# Nanobody design against a Streptomyces DEAD/DEAH box helicase family protein

Target sequence: MAVKLRDHQIEAVDAIVRGFDIPPGGIPFNGLRGQVHAACGTGKTIIAAASAKRLVPKGRILVLVPTLDLLAQTVKAWHDAGHKGPAVAVCSLQDDPELWNLKVRSTTNPVQLALWHGTGPVTIYATYASLPVLAEAFEGAYGQKLDPVDLACVDEAHRTSGSMGKAWADIHDQTVIPAYRRLYLTATPR

Starting nanobody, numbered sequentially along the chain: QVQLVESGGGLVQAGGSLRLSCGASGTTNSFDIMGWYRQASGKQRELVASIFGRYSTYYADSVKGRFTISRDNAKNTVYLQMNSLKPEDTAVYYCKATQFKRRGYSEYWGQGTQVTVSS

Computed backbone of the complex, before any changes:
Amino acid sequence: MAVKLRDHQIEAVDAIVRGFDIPPGGIPFNGLRGQVHAACGTGKTIIAAASAKRLVPKGRILVLVPTLDLLAQTVKAWHDAGHKGPAVAVCSLQDDPELWNLKVRSTTNPVQLALWHGTGPVTIYATYASLPVLAEAFEGAYGQKLDPVDLACVDEAHRTSGSMGKAWADIHDQTVIPAYRRLYLTATPR
Amino acid sequence: QVQLVESGGGLVQAGGSLRLSCGASGTTNSFDIMGWYRQASGKQRELVASIFGRYSTYYADSVKGRFTISRDNAKNTVYLQMNSLKPEDTAVYYCKATQFKRRGYSEYWGQGTQVTVSS
């Protein structure tokens, strides 16, 4: 049994899953979007991981976090929440004990990423700084490309706005980071 | 240039089965989203089932457990297996395909195939 959810977390997961119901007109070209607004310490990461399990029981998930420290914690948290299939980290971490123990390889090479995980089920953990690597992998080269993801989760999404927002605008761009669903996690209202 | 052609419709008794196919021509690229819509006489067109990439599917509540969507990417073809058919499934069934582009997307519709379920 993975991590047991508290009552308010169960309610949040149910609301998120309902929020991704496909409208009568189909999925819009930018994909479906959802947001989680919660105070720090309320289990946003666990809510995201549980929602992802229900929305994408088999498939491709991208998890974007702003820092290397948060990436390592997120990999562990998602694993404990039941995400135990193939995984990769797109970041500069080399000898992180948590990634090594969970058998999660890391890379900063977009061709290698596409060779490893071009089409199969995978959870891709990446820092915001790795967006150029992801963009190049999705665009493809040498007959190798990364297929769109079924869900992109953007942790600390409030960091993608303001004066820094231009630098991270690609997170929202379907032509750069193609995703059928996007879930945004933020501690503050937009 | 891109053309979607549906086939497999027809008349069937309630409780029977049909398999719809929708083939695409005029492109070598895979579609990102493929789906089936239906329109009964006097009603609005409604989404029946959709498949996104390789792993994500959607089914309308009225068809869950009875219909199965699938695709063959090598043939650019989407299928709808319809089992346990009911008279209320009677409609024109339309194929839709969406292709993501560098700046936006393209959508294509087939001309439709009639499915009639008699009691």

All structures and effects on binding were computed, not measured by experiment.

## I33Y/Y55R/F100Y

The I33Y/Y55R/F100Y mutant's predicted affinity increased over the starting nanobody's. In CDR3, F100 had rested on target Y180, whereas Y100 lay against target F29, Q174, T175 and P178 and hydrogen-bonded to the F29 backbone. In CDR2, R55 kept the bond to the target's T119 backbone but lost most of the tyrosine's packing. In CDR1, Y33 gave up I33's contact with target Y180.

The pose shifted too: binder D32 and G53 lost their backbone bonds to target Y180, D32 formed a salt bridge with target K145, and binder F52 left target I22 and gained P148. No single change could be credited, and all three entered the working design.

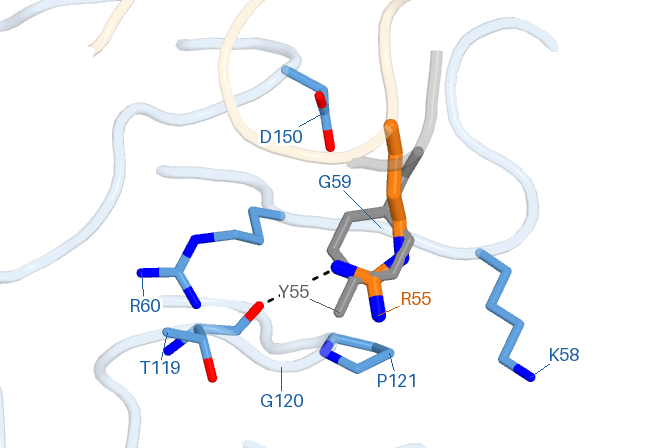
Y55R near target G59 and T119, with the old side chain gray, the new one orange and target residues blue. Dashes in these pictures mark polar contacts in a single prediction; the discussion ignores those that don't recur across predictions.

## F52Y

F52Y produced much weaker predicted binding, with no reliable pose. CDR2's F52 had nestled against target P148, P178, A179 and Y180, a largely nonpolar patch that may have had no room or partner for a hydroxyl.

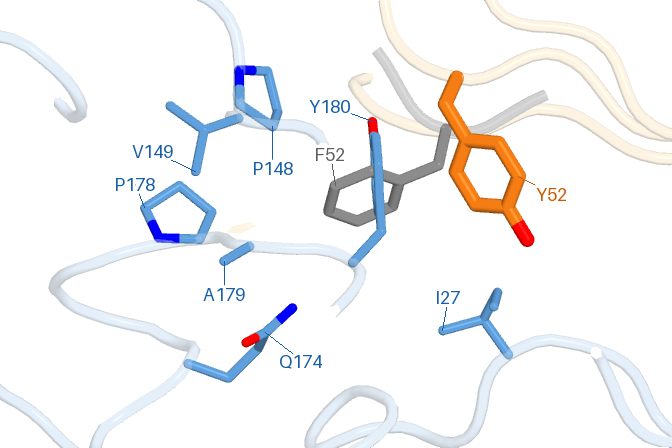
F52Y beside target P148, P178, A179 and Y180.

## F52K/Y100V/Y105R

Modelled binding under F52K/Y100V/Y105R was severely impaired, and the mutant could not be placed with confidence. Three interface rings went at once, including CDR3's Y105 on target F29. Charged or smaller side chains probably replaced their packing poorly.

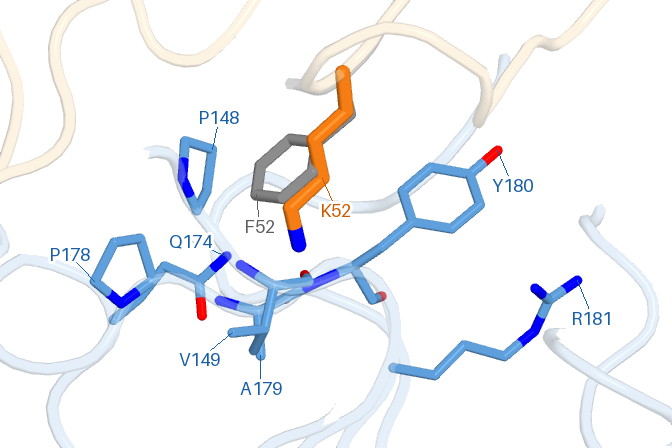
F52K near target P148 and Y180, overlaid on the working design's pose.

## S30N/R55Y/Y105N

Versus the working design, S30N/R55Y/Y105N was predicted to bind worse. Y55 regained broad packing around target K58–R60, G120 and P121. However, N105 only grazed target F29, N30 in CDR1 lost serine's faint contact with target K145 and D147, and binder Y58 lost its bond to the target's G25 backbone. These losses may have outweighed the gain.

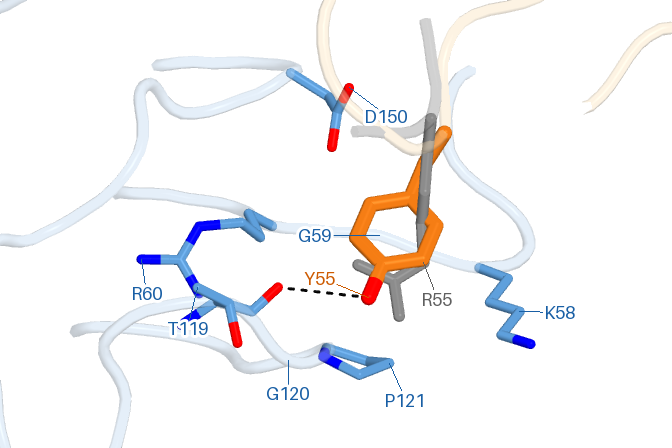
R55Y beside target K58–R60 and T119–P121.

## Y100L

The computed interaction suffered badly with Y100L, which left no dependable pose. Leucine kept hydrophobic character but had neither a flat ring to lay against target F29 and P178 nor a hydroxyl for the F29 backbone. Either might have mattered.

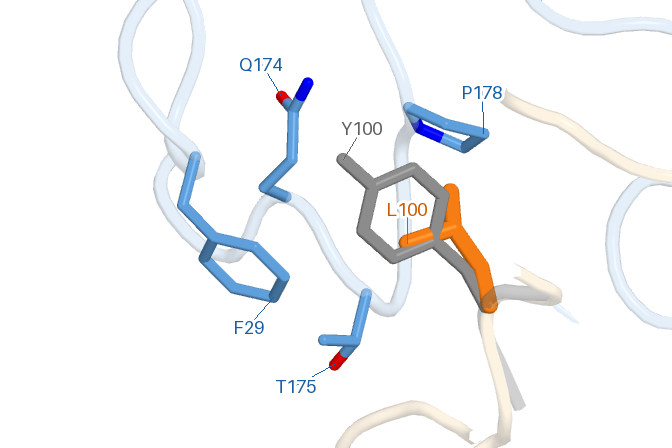
Y100L near target F29 and P178, overlaid on the working design's pose.

## F52V

The predicted effect of F52V on binding was strongly unfavorable, and the pose became uncertain. Valine was nonpolar but probably too short to span target P148 and P178–Y180. Together with F52Y, this suggested a close fit around phenylalanine.

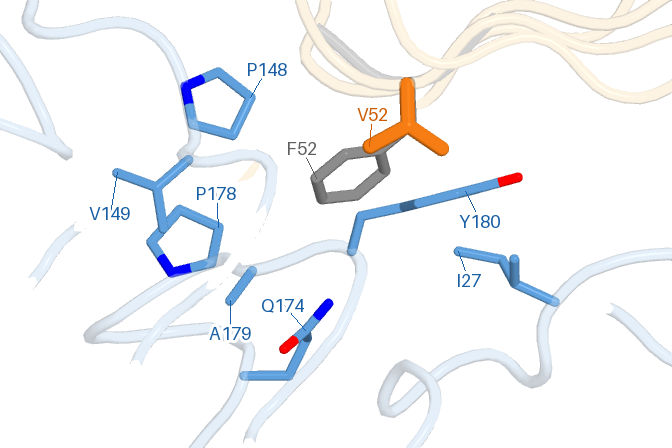
F52V near target P148 and P178–Y180, overlaid on the working design's pose.

## R55Y/Y100F/R103G

The R55Y/Y100F/R103G mutant's expected affinity fell sharply, and no convincing complex emerged. Besides restoring tyrosine at 55, it removed Y100's hydroxyl and the CDR3 arginine that paired with target D170. Their separate costs were unresolved.

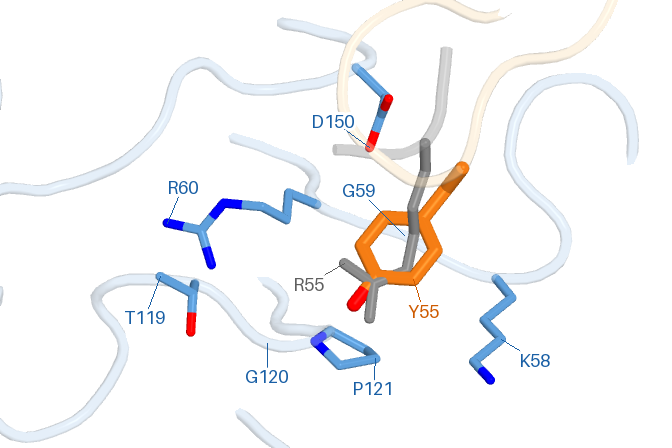
R55Y near target G59 and T119.

## G53S/Y58V/Y105W

G53S/Y58V/Y105W gave far weaker modelled binding and no trustworthy pose. CDR2's Y58 had covered target I22, G25 and G26 and bonded to the G25 backbone, a role valine seemed ill suited to. Added bulk at 53, near target P148, or at 105, on target F29, could also have contributed.

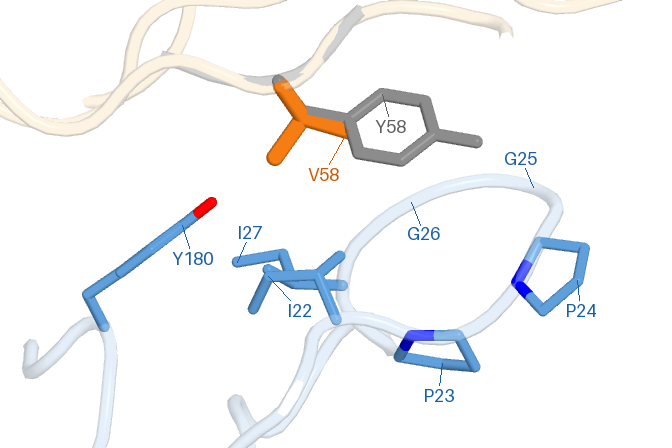
Y58V near target I22, G25 and G26, overlaid on the working design's pose.

## D32Y/Y100N/K101Y

Predicted binding under D32Y/Y100N/K101Y was greatly impaired, with the placement unresolved. The mutant lacked both the charge that paired with target K145 and the ring at 100, two plausible causes. CDR3's K101 had only brushed target T175.

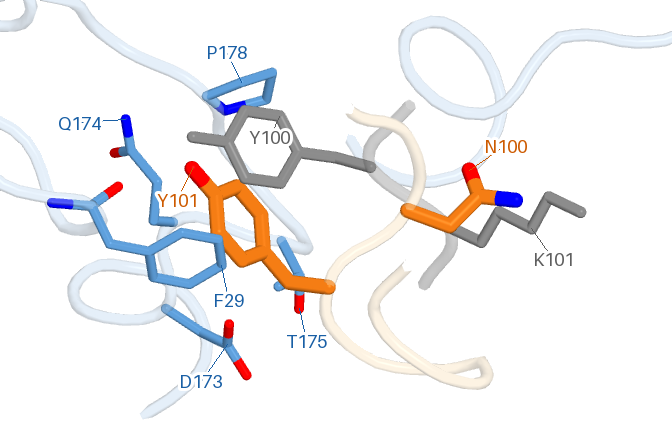
Y100N and K101Y near target F29 and T175, overlaid on the working design's pose.

## S30E/F52P/Y58F

Compared with the working design, S30E/F52P/Y58F was expected to bind far worse, and it found no reliable pose. Proline removed the ring at 52 and may have distorted CDR2, while F58 lacked a hydroxyl for target G25. E30 also put a negative charge near target D147.

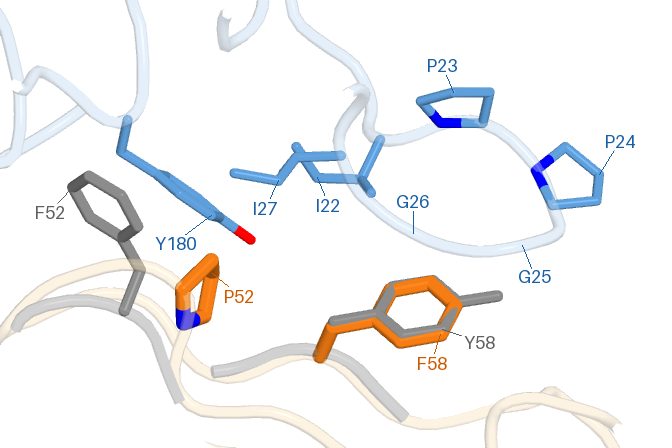
F52P and Y58F with target I22, G25 and Y180, overlaid on the working design's pose.

## R102M

The modelled interaction suffered heavily with R102M. In CDR3, methionine still packed against target A135, as arginine had, but the salt bridge to E139 on the same helix was gone. That pointed to the positive charge as the important feature.

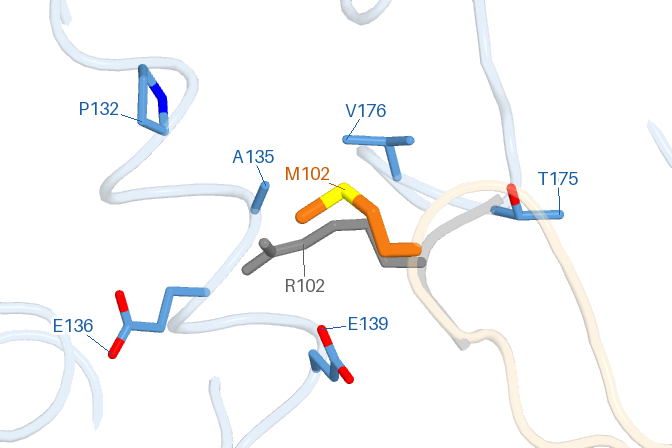
R102M beside target A135 and E139.

## D32L/Y58F/Y100W

The computed effect of D32L/Y58F/Y100W was very unfavorable, and no pose was well supported. The changes stayed or became hydrophobic while removing groups that had bonded to target K145, G25 and F29. Tryptophan may also have been too large at 100.

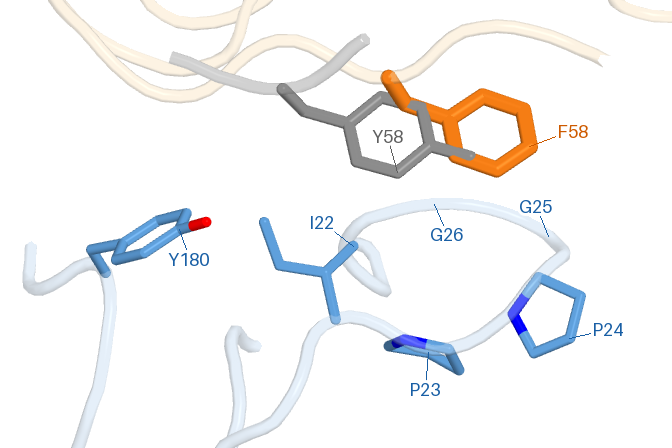
Y58F near target I22, G25 and G26.

## R103Y

The R103Y mutant's predicted affinity increased. Tyrosine traded the salt bridge with target D170 for a hydrogen bond, added packing on target D170 and V176, and kept the backbone bond to target T175. The ring apparently covered more surface while still satisfying the carboxylate. R103Y joined the working design.

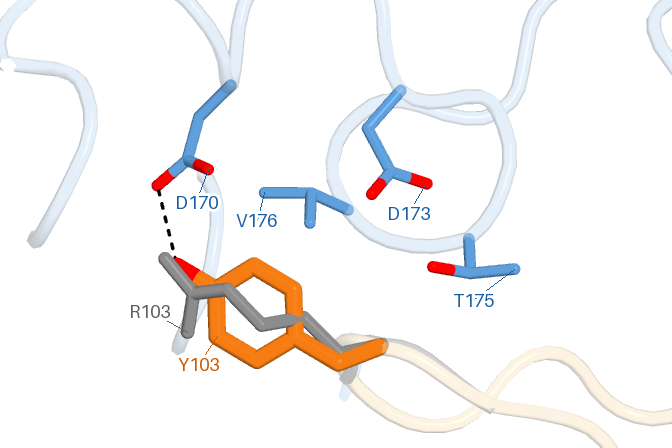
R103Y beside target D170, T175 and V176.

## Y103W

Y103W led to much weaker predicted binding. Tryptophan kept the same contacts with target D170, T175 and V176, while binder N29 gained a bond to the target's E139 backbone and binder R102 reached target V176. The contacts did not explain the drop.

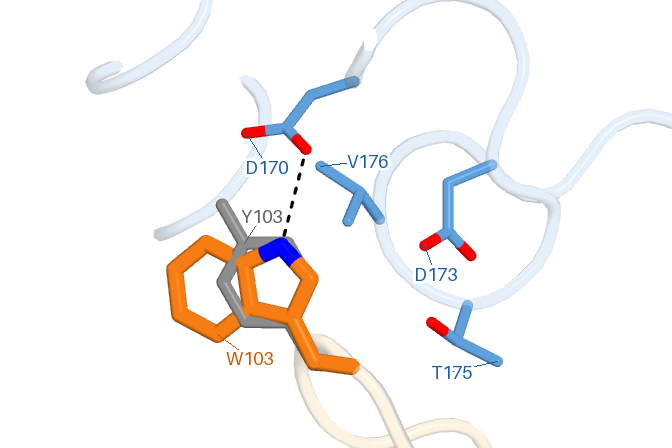
Y103W beside target D170, T175 and V176.

## R55Y/Y100F/K101G

Computed binding under R55Y/Y100F/K101G was badly impaired, and the pose was uncertain. R55 and K101 had touched the target only lightly, so the lost bond from Y100 to the target's F29 backbone was a plausible cause. A more flexible CDR3 with glycine was another.

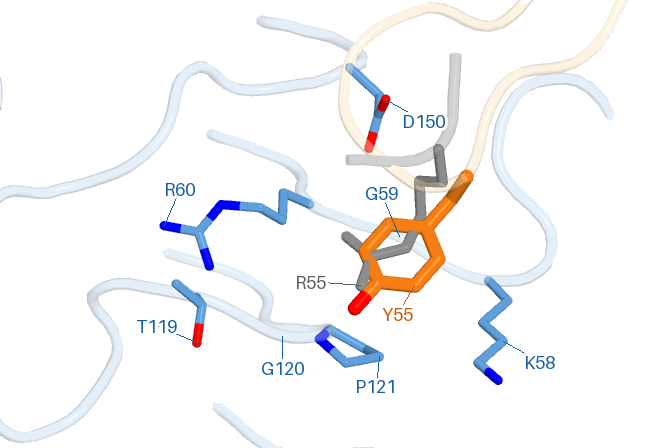
R55Y near target K58–R60 and T119–P121.

## Y103G

Versus the working design, Y103G was predicted to bind much worse. Glycine kept the backbone bond to target T175 but lost the contacts with target D170 and V176. Binder R102 also came off target A135, and binder G104 lost its own bond to T175, suggesting that the tyrosine had steadied its neighbors.

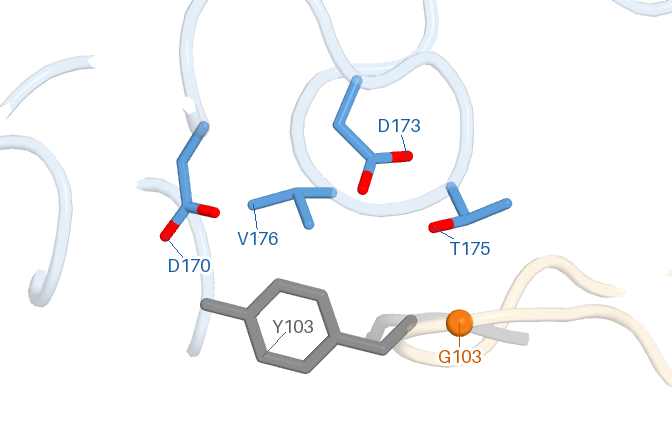
Y103G beside target D170, T175 and V176.

## R55Q

The predicted interaction suffered greatly with R55Q. Where arginine had only skimmed the target, glutamine packed on target T119 and bonded to the G120 backbone, and binder R54 gained a backbone bond to target D147. Yet binder D32 and S56 lost their packing on target P148 and Y180, respectively, and binder Y58 lost its bond to target G25. The local gains may have come at the expense of the wider fit.

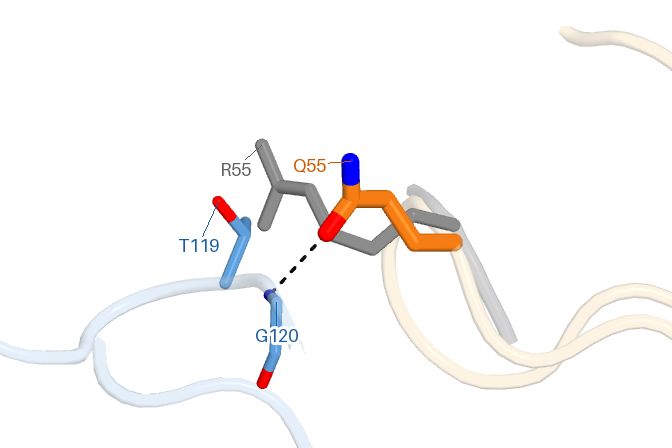
R55Q beside target T119 and G120, with the earlier binder overlaid on the new pose.

## G53N

The modelled effect of G53N on binding was strongly unfavorable, leaving no credible pose. CDR2's G53 had lain just within reach of target P148. A side chain there may have crowded the target or disturbed a turn that needed glycine.

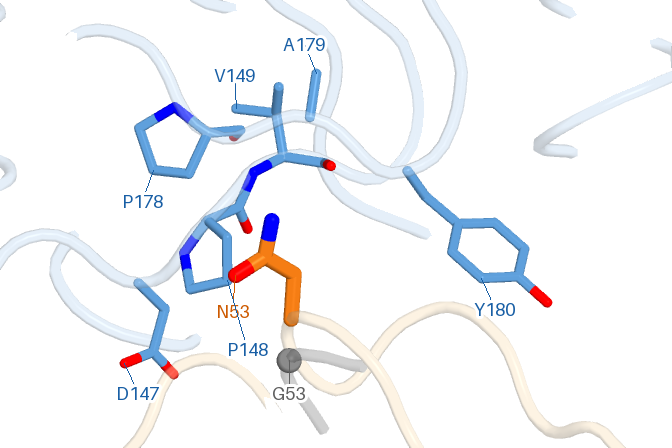
G53N near target P148, overlaid on the working design's pose.

## Final design and what the target favors

The best design carried I33Y/Y55R/F100Y/R103Y. It was predicted to bind far better than the starting nanobody, with moderate confidence in its interface.

Final sequence: QVQLVESGGGLVQAGGSLRLSCGASGTTNSFDYMGWYRQASGKQRELVASIFGRRSTYYADSVKGRFTISRDNAKNTVYLQMNSLKPEDTAVYYCKATQYKRYGYSEYWGQGTQVTVSS

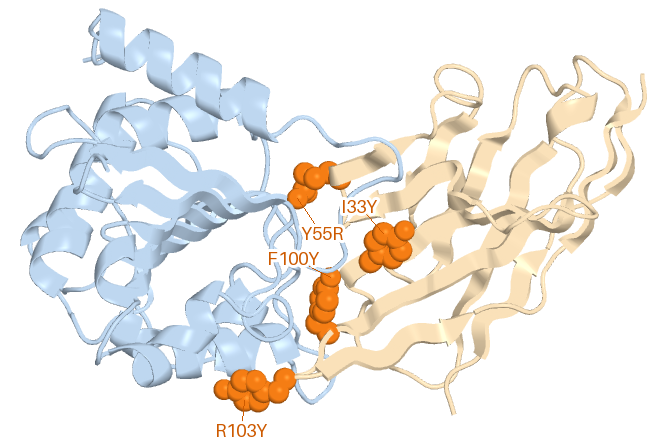
The final complex, with the target pale blue, the binder pale orange and side chains that differ from the start as orange spheres.

The predictions favored well-fitted aromatic rings on the target's loops: phenylalanine at binder position 52 against P148 and P178–Y180, tyrosine at 100 against F29 and its backbone, and tyrosine at 103 against D170 and V176. They also favored arginine at 102 opposite target E139, glycine at 53, and arginine over glutamine at 55. Binder D32 paired with target K145, Y58 lay on target I22 and G25, and Y105 rested on target F29, though these were only changed in combination. Binder R54 and S56, bonded to target D147 and D150, were never varied.

The predictions argued against a hydroxyl or a short side chain at 52, added bulk at 53, an aliphatic residue at 100, loss of charge at 102, and either tryptophan or glycine at 103. Extra contacts alone did not ensure better predicted binding.